The target is a peptidase from Corynebacterium.

Target sequence, possibly one domain of the protein: MRMSNRSEMDFCPGVGIGHVSLGATGVSVLSFAAAGSGAGAVASVDVRGGGPGTRETDLLAPENTVGAVQAIVLAGGSAYGLAAADGAMAELESRGAGFRVFGPDSDGPVVPIVPAAVIFDLAVGDPQHRPTAADGQRATARALENFDGVANTTSTSNIGAGCGATAGKLRGGFGQASREVAGYQVSAAVVANPVGEVVDAATGRLFGAPERAPVDPERFADLPSPAASLNTTIGVIATNAPLSKAQLRRLAMCGHDGISWAVRPAHSPLDGDTLFAVSTAAKETVAKESADSPHNSSSMVDDPATTTETMTTETITTEMMTALCAASSQVVCDAIVHAVVHAEPGYGLPTYSQLAKAANFAN

Starting binder sequence: MEKLLKALEEALKLQELEIFVQLHGNFTDDQVDQVRDKIVEYVEKNADPDEDWIMNTSRDEDGNTYIHAHPQSL

Modelled complex:
């Protein structure tokens, strides 16, 4: 038995996470550039909120050509925070990570593919202090240093993009959760900044974890109601299961149910709810399983259009896909709970820990 | 501190799944560490020896201290 002052959680292998905190805002980068393939991760996205702030989401549609992404940026600062993705691209380019424009064997330029989503946190702290390209570059460098399946070793959810997050009347944050399903990991990293509430006002219990200690319902009722504003939950669902872009789109779609389990109401016109889904599984060609010439015919791995499809030695059955999707809903819900539970006082924002029933002592 | 730590021992027996302790006023870092040590002692005696725990400590702008301990699996 170990007592830790850090939240150390298993996370999907092949993901590095790095943060830059800027007081009431920041950047969180998930990197896949050192994933087993070395080329990044297959990804898709689903957008449910009515006011998303995103970048490079169209290329993630299952019918579109891009086969891998090297990182995903989650940022505060509203639309201004999208600039952090430029810094992520610069850091990845400096390391030779990205799509090789002239083919996989060329020494020509690389173009990192870096989708992004932002939250609105400008009402917390200084609205002029927003993520920049330099902040994104530093967060990306940190993500590449933390590449070992352990995503976060800090005790607070108010780190990186979660620094200025709010969840209804309570402080939100950056949250994580992971679950093993059929020998695969399904993990979520989210920024919990929803319009809706995470607490049932009648009982004081968290919608996403009713078994946890309730907040005091009378103290919760007395908290100021937030002004109507743009808010959102954004995140990344990661798995080492060998999924196609289409299967990852389905995983992301089911992940949004996890927001609805933790947050009421969810997916409002004022939200920008955006979930990316990635697979860090090494891509293998049919050539390794081909009877025709497996040793001489591995060149199919170099075909970008072919490598974006599910061509693996492992078949993901409908039953397995169902279980992975159920896990995605659960880990998204659990990640939102993690963010709320581990929020710390600051900026006049009340926290779950402040309102939970406690043993009280005075000096 | 001796009276506080004794009262804390009794209060911890009323906690179930998670431990929440709030220290109001200006406790020193050494006093906070004594409270944290007592929580660790309680968990070591009473929790599943195969279960890892997380203990977070924070302060607000008024100097109040908030301690939350729970199983890592929770």
């Amino acid at each position: 038995m170990r007592m830790s002052n850090r939240s150390e959680m298993d996370f999907c292998p092949g993901v590095g996470i790095g943060h830059v905190s800027l007081g009431a805002t920041g950047v969180s980068v998930l990197s896949f550039a050192a994933a087993g393939s070395g080329a990044g991760a297959v990804a898709s996205v689903d957008v449910r909120g009515g006011g998303p702030g995103t970048r490079e989401t169209d290329l993630l549609a299952p019918e579109n050509t891009v086969g891998a992404v090297q990182a995903i940026v989650l940022a505060g600062g509203s639309a201004y925070g999208l600039a952090a993705a430029d810094g992520a691209m610069a850091e990845l380019e400096s390391r030779g990570a990205g799509f090789r424009v002239f083919g996989p064997d060329s020494d020509g330029p690389v173009v990192p593919i870096v989708p992004a989503a932002v939250i609105f946190d400008l009402a917390v702290g200084d609205p002029q202090h927003r993520p920049t390209a330099a902040d994104g570059q530093r967060a990306t460098a940190r993500a590449l240093e933390n590449f070992d399946g352990v995503a976060n070793t800090t005790s607070t959810s108010n780190i990186g993009a979660g620094c200025g997050a709010t969840a209804g009347k309570l402080r939100g944050g950056f949250g994580q959760a992971s679950r093993e399903v059929a020998g695969y990991q399904v993990s979520a990293a989210v920024v919990a900044n929803p319009v809706g509430e995470v607490v049932d006002a009648a009982t004081g219990r968290l919608f996403g974890a009713p078994e946890r200690a309730p907040v005091d319902p009378e103290r919760f009722a007395d908290l100021p109601s937030p002004a109507a504003s743009l808010n959102t939950t954004i995140g990344v669902i990661a798995t080492n299961a060998p999924l196609s872009k289409a299967q990852l789109r389905r995983l992301a779609m089911c992940g949004h149910d996890g927001i609805s389990w933790a947050v009421r109401p969810a997916h409002s016109p004022l939200d920008g709810d955006t979930l990316f889904a990635v697979s860090t599984a090494a891509k293998e060609t049919v050539a390794k399983e081909s009877a025709d010439s497996p040793h001489n015919s591995s060149s199919m791995v170099d075909d970008p259009a072919t490598t974006t499809e599910t061509m693996t030695t492992e078949t993901i059955t409908t039953e397995m896909m169902t279980a992975l999707c159920a896990a995605s809903s659960q880990v998204v819900c659990d990640a939102i709970v993690h963010a709320v539970v581990h929020a710390e006082p600051g900026y006049g924002l009340p926290t779950y820990s402040q309102l939970a029933k406690a043993a009280n002592f005075a000096n | 501190m001796e009276k506080l730590l004794k009262a804390l021992e009794e209060a911890l027996k009323l906690q179930e799944l998670e431990i929440f302790v709030q220290l109001h006023g200006n406790f020193t870092d050494d006093q906070v560490d004594q409270v944290r040590d007592k929580i660790v002692e309680y968990v070591e005696k009473n929790a599943d020896p195969d279960e890892d725990w997380i203990m977070n400590t924070s302060r607000d702008e008024d100097g109040n201290t908030y301690i939350h301990a729970h199983p890592q699996s929770l």

Every structure here is computed, and every binding outcome is inferred from those structures rather than measured.

## Round 1: Positions 43 and 68

What happens when the binder takes two substitutions, valine 43 to alanine and histidine 68 to aspartate?

Prediction: The modelled interaction gets far weaker, and the starting design stays. Val43, in the binder's second helix, rests against target Met1 and Met3, while His68, in its third strand, only grazes target Arg212, Val341, Tyr352 and Ser353. The variant cannot be placed reliably on the target. Alanine may give up hydrophobic packing, and aspartate may bring a poorly tolerated charge into the strand, but neither can be blamed alone.

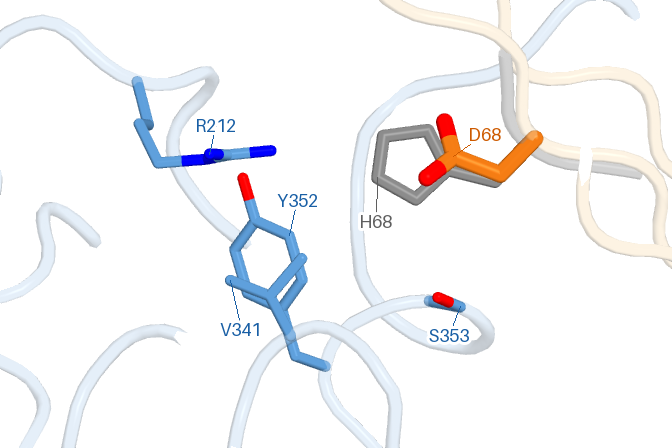
Binder histidine 68 (gray) to aspartate (orange), overlaid on the earlier pose, with target Arg212, Val341, Tyr352 and Ser353 in blue. Only one of the repeated predictions is pictured each time, with dashes for its possible hydrogen bonds; the text counts only contacts that most of the models share.

## Round 2: Position 27

What does a larger ring do in a binder loop, with phenylalanine 27 to tryptophan?

Prediction: Predicted affinity is about the same, so phenylalanine remains. Either ring lies against target Phe361, Ala362 and Asn363. Tryptophan reaches no new partner, which suggests that the smaller ring already covers the useful surface.

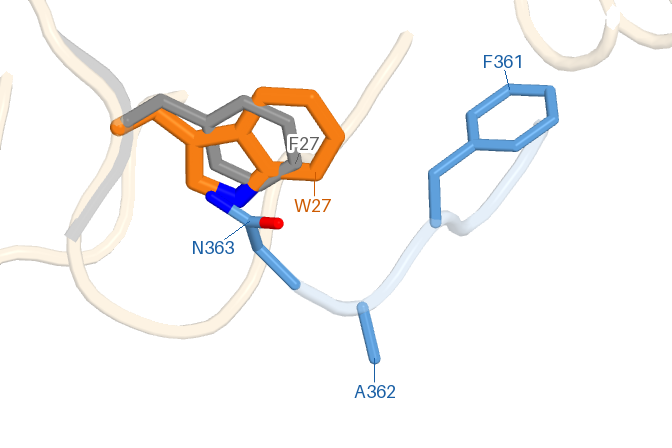
Binder phenylalanine 27 to tryptophan, beside target Phe361, Ala362 and Asn363.

## Round 3: Positions 15 and 24

How does the binder respond to glutamine 15 to methionine together with histidine 24 to phenylalanine?

Prediction: Predicted affinity is higher, and this becomes the best design so far. In a binder loop, Gln15 only brushes target Ala358 and Ala359, whereas methionine settles against Ala359. In the first strand, Phe24 gives up histidine's hydrogen bond to target Asn360 but keeps the packing against Asn360 and Ala362 and the backbone pairing with Phe361 and Asn363.

Elsewhere, binder Ala7 now meets target Phe361, and binder Gln22 gains a hydrogen bond to the backbone of target Ser353. Less polar side chains plausibly suit this alanine-rich stretch of the target, though the credit cannot be divided between the substitutions.

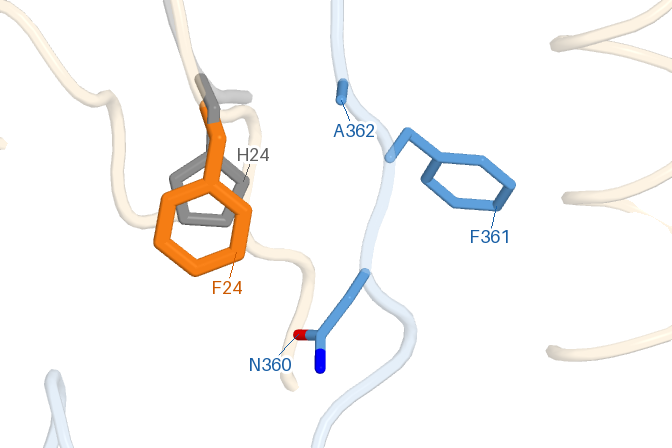
Binder histidine 24 to phenylalanine, with target Asn360, Phe361 and Ala362.

## Round 4: Position 66

What follows from changing tyrosine 66 to asparagine in the binder's third strand?

Prediction: Predicted affinity is far lower than for the best design so far, so tyrosine is kept. Its ring lies against target Pro345 and Gln354, and with asparagine no dependable bound arrangement emerges. Aromatic rings pair well with proline, and a short polar amide probably cannot replace that broad surface.

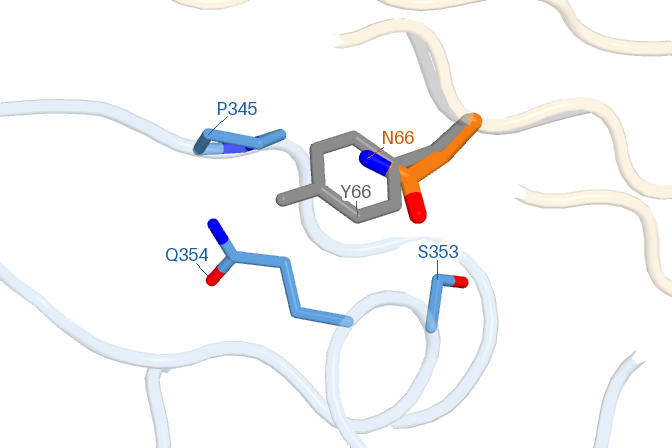
Binder tyrosine 66 to asparagine, overlaid on the earlier pose, near target Pro345, Ser353 and Gln354.

## Round 5: Position 49

Does it matter if a binder loop changes proline 49 to lysine?

Prediction: The modelled interaction is essentially unchanged, and proline stays. Both residues form a backbone hydrogen bond with the backbone of target Met1. That contact needs no particular side chain, which may be why such different residues perform alike.

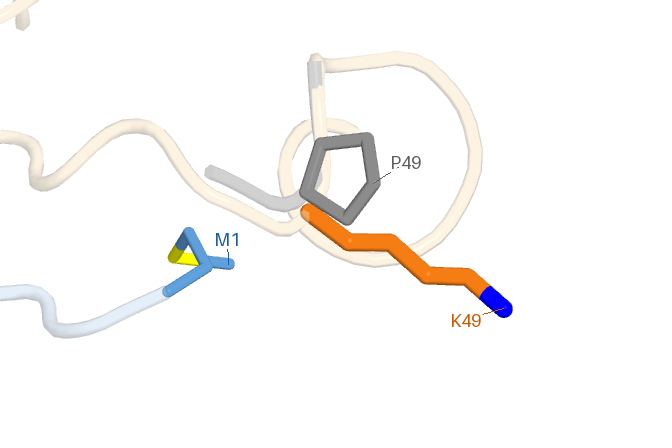
Binder proline 49 to lysine, next to target Met1.

## Round 6: Position 18

What is the effect of glutamate 18 to glutamine, in the loop before the binder's first strand?

Prediction: The modelled interaction gets much weaker, and the substitution is dropped. Glutamate forms a salt bridge with target Arg212, while the glutamine variant has no trustworthy placement on the target. Because glutamine is nearly the same size but neutral, the missing negative charge is the likely cause.

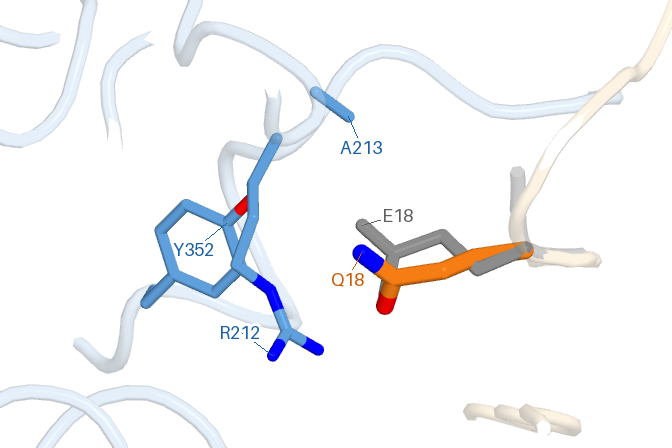
Binder glutamate 18 to glutamine, overlaid on the earlier pose, with target Arg212, Ala213 and Tyr352.

## Round 7: Position 22

What comes of shortening an amide side chain in the binder's first strand, glutamine 22 to asparagine?

Prediction: The modelled interaction gets stronger, making this the best design so far. Glutamine reaches the backbone of target Ser353, Gln354 and Ala356 with hydrogen bonds and leans on Ala358. Asparagine trades these for a hydrogen bond to target Asn360, keeping the backbone pairing with Ala359 and Phe361. Binder Phe20 also loses its contact with target Ser353.

A longer list of contacts is therefore no guarantee of higher predicted affinity. Perhaps the shorter amide fits the paired strands with less strain, or sacrifices less freedom on binding.

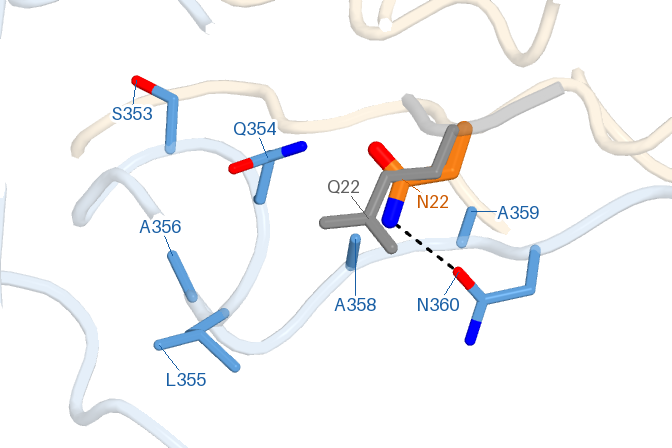
Binder glutamine 22 to asparagine, along the target stretch that includes Ser353, Gln354, Ala356, Ala358 and Asn360.

## Round 8: Position 7

How much does a methyl group count when the binder's first helix changes alanine 7 to glycine?

Prediction: Predicted affinity holds about level, and alanine is retained. Its methyl group touches target Phe361, which glycine scarcely reaches, and binder Gln72 also stops packing against target Glu8. The methyl contact seems dispensable, possibly because other binder residues already surround that ring.

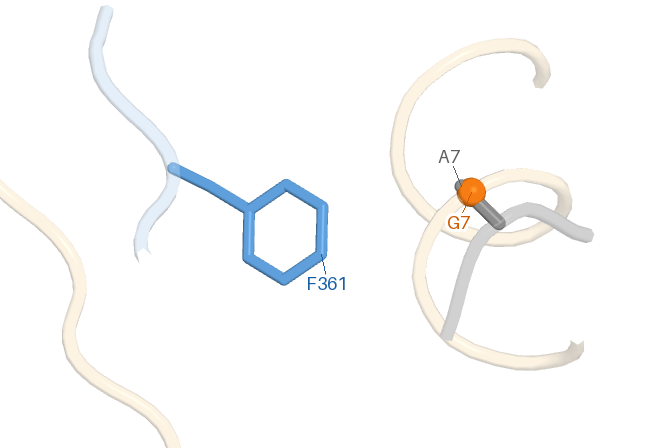
Binder alanine 7 to glycine, facing target Phe361.

## Round 9: Positions 26 and 44

What if the binder combines asparagine 26 to glutamine with glutamate 44 to aspartate?

Prediction: There is no real change in predicted affinity, and neither substitution is carried forward. Loop residue 26 still hydrogen bonds through its backbone to target Asn363, and residue 44, in the second helix, still touches target Met1. Each alters side-chain length while preserving its chemistry and partner.

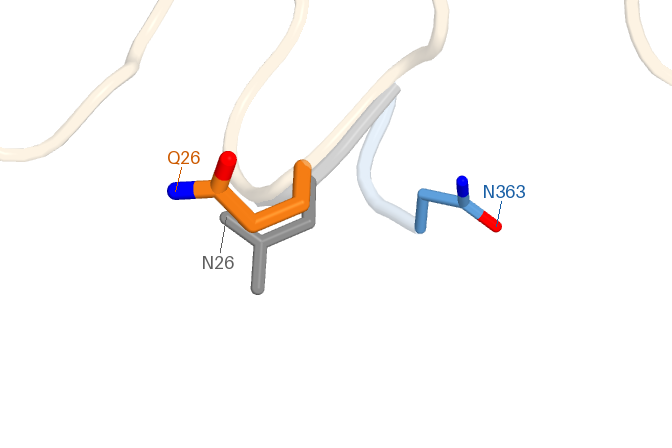
Binder asparagine 26 to glutamine, beside target Asn363.

## Round 10: Positions 4 and 70

Where do leucine 4 to isoleucine and histidine 70 to methionine leave the binder?

Prediction: The modelled interaction is about as strong as before, so the best design so far stands. In the first helix, isoleucine meets target Phe361 as leucine does. In the third strand, methionine replaces a hydrogen bond to target His342 with packing against Val341 and His342. That may be an even trade, although paired substitutions can mask each other.

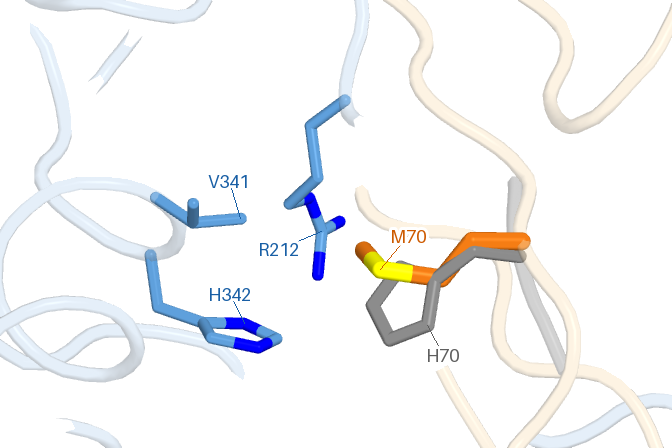
Binder histidine 70 to methionine, with target Arg212, Val341 and His342.

## Round 11: Position 72

What does trimming glutamine 72 to alanine do near the binder's C-terminus?

Prediction: Predicted affinity barely moves, and glutamine stays. This loop residue lies against target Glu8 and hydrogen bonds to its backbone, whereas alanine makes no lasting contact. A polar contact near a chain end may offer little advantage over contact with water.

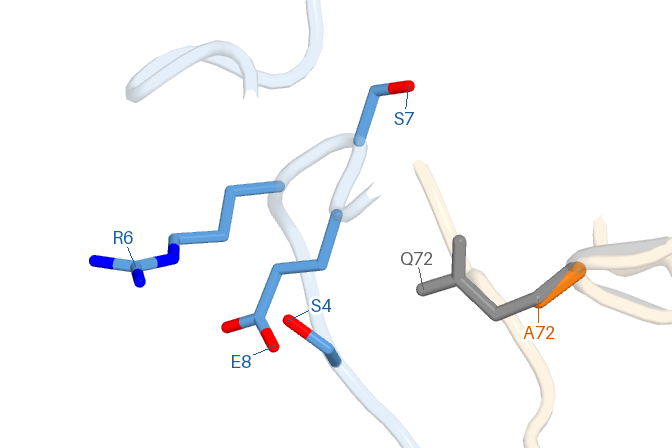
Binder glutamine 72 to alanine, near target Ser4, Arg6, Ser7 and Glu8.

## Round 12: Positions 22 and 72

How does the binder fare with asparagine 22 to glutamine plus glutamine 72 to leucine?

Prediction: Predicted affinity is lower, and the pair is set aside. Gln22 loses the hydrogen bond to target Asn360 and returns to Ala358 and the backbone of Ser353 and Gln354. Leu72 gives up the hydrogen bond to target Glu8 and only skims Ser7 and Glu8. Binder Leu74 gains a backbone hydrogen bond to target Arg212, while binder Leu17 leaves target Glu211. Rounds 7 and 11 point to position 22 as the likelier cause, but leucine is not tested alone.

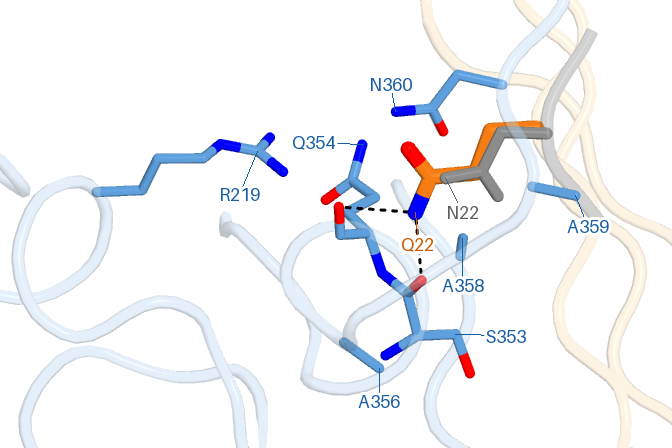
Binder asparagine 22 to glutamine, with target residues including Ser353, Gln354, Ala358 and Asn360.

## Round 13: Position 26

What does the binder's asparagine 26 to glutamine do by itself?

Prediction: The modelled interaction stays much the same, and asparagine remains. The backbone hydrogen bond to target Asn363 survives the longer side chain. Binder Gln72 loses its packing against target Glu8, again without evident cost.

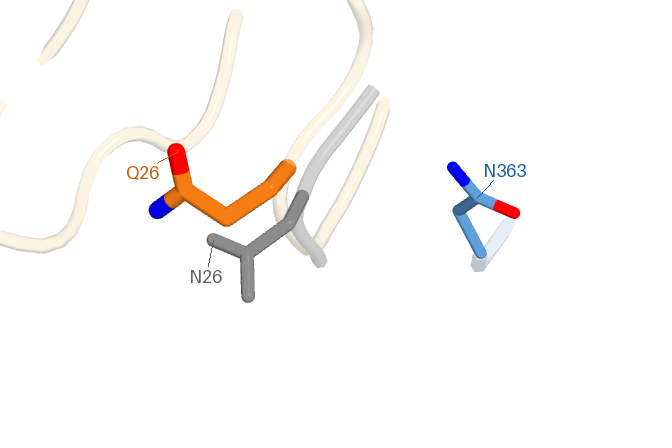
Binder asparagine 26 to glutamine, shown with target Asn363.

## Round 14: Position 44

And what about the binder's glutamate 44 to aspartate alone?

Prediction: Predicted affinity is similar, so glutamate is kept. The shorter acid still reaches target Met1, though binder Gln72 no longer packs against target Glu8. Together with round 13, this argues against a hidden gain and loss cancelling in round 9.

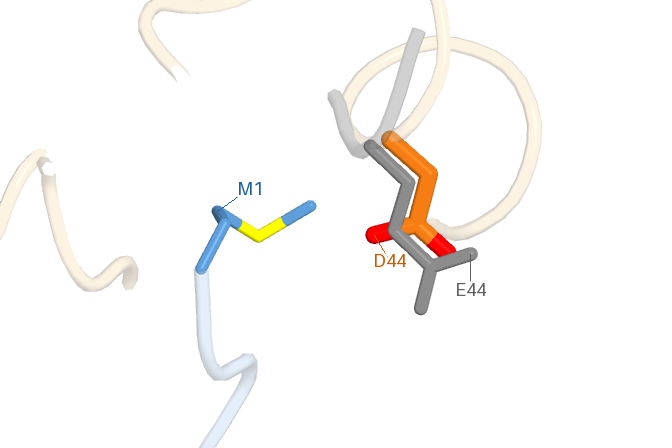
Binder glutamate 44 to aspartate, next to target Met1.

## Round 15: Position 70

Taken alone, how does histidine 70 to methionine affect the binder?

Prediction: The modelled interaction is comparable, and histidine stays. Packing against target Val341 and His342 again replaces the hydrogen bond to His342, and binder His68 gains a hydrogen bond to target Ser353. This patch appears to accept either a polar or a nonpolar partner.

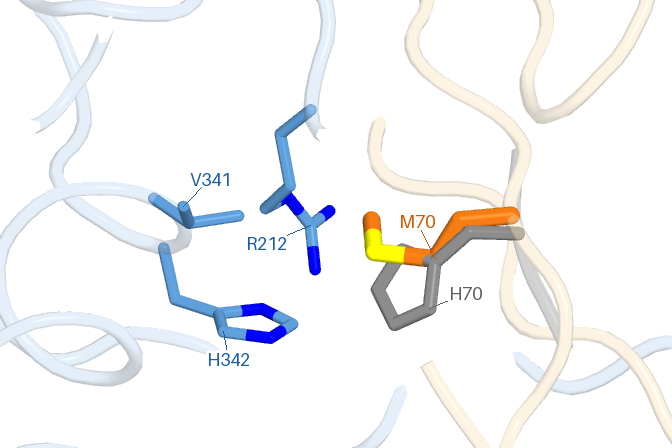
Binder histidine 70 to methionine, among target Arg212, Val341 and His342.

## Round 16: Positions 18 and 54

What results from shortening two binder side chains, glutamate 18 to aspartate and isoleucine 54 to valine?

Prediction: Predicted affinity is about unchanged, and neither is adopted. Aspartate preserves the salt bridge to target Arg212 and the hydrogen bond to the backbone of Ala213. In the second strand, valine keeps contact with target Arg6 but loses Ser7, while binder Phe20 picks up target Ser353. Set beside round 6, this suggests that charge matters more than length at position 18.

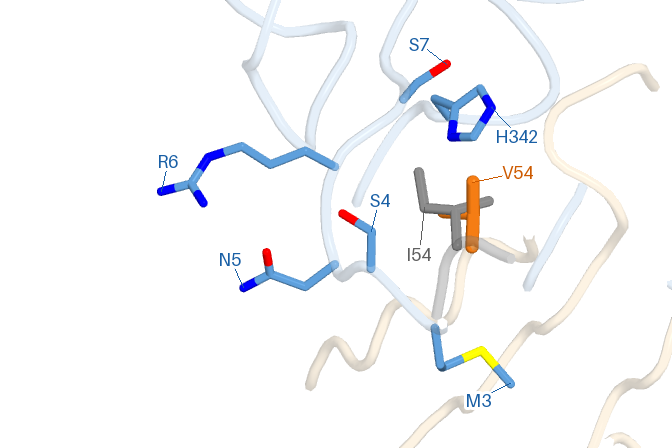
Binder isoleucine 54 to valine, with target Met3 through Ser7 and His342.

## The resulting design

The best design overall comes from round 7 and carries glutamine 15 to methionine, glutamine 22 to asparagine and histidine 24 to phenylalanine. Its predicted affinity is far higher than that of the starting design, and its interface is modelled with confidence.

Final binder sequence: MEKLLKALEEALKLMELEIFVNLFGNFTDDQVDQVRDKIVEYVEKNADPDEDWIMNTSRDEDGNTYIHAHPQSL

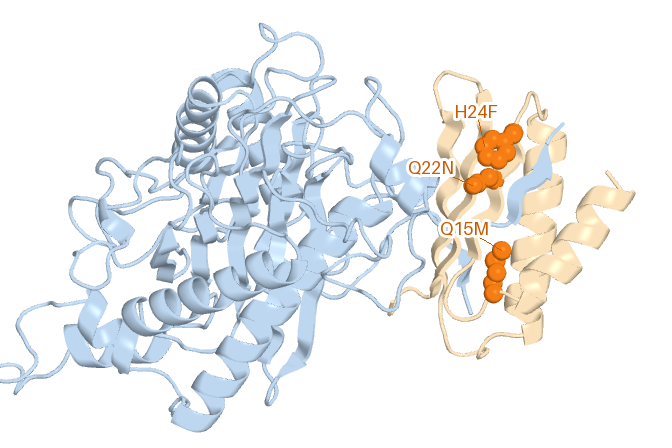
The whole final complex, with the target in pale blue, the binder in pale orange and the side chains that differ from the start as orange spheres.

## What does this target want from a binder?

The predictions favor backbone pairing with both ends of the target chain. Binder residues 20, 22 and 24 pair with target Ala359, Phe361 and Asn363, while binder Trp53 and Met55 pair with target Arg2 and Ser4. Hydrophobic side chains accompany both pairings: binder Leu4, Leu8, Val21 and Leu23 surround target Phe361, and binder Val40, Val43, Trp53 and Met55 cover target Met3.

On the binder, the models prefer an acid of either length at 18, tyrosine's ring at 66, asparagine over glutamine at 22, and methionine at 15 together with phenylalanine at 24. Positions 4, 7, 26, 27, 44, 49, 54 and 70 tolerate the substitutions tried, as 72 tolerates alanine, with no predicted gain. The predictions argue against neutralizing position 18, putting a small polar residue at 66, or combining alanine at 43 with aspartate at 68.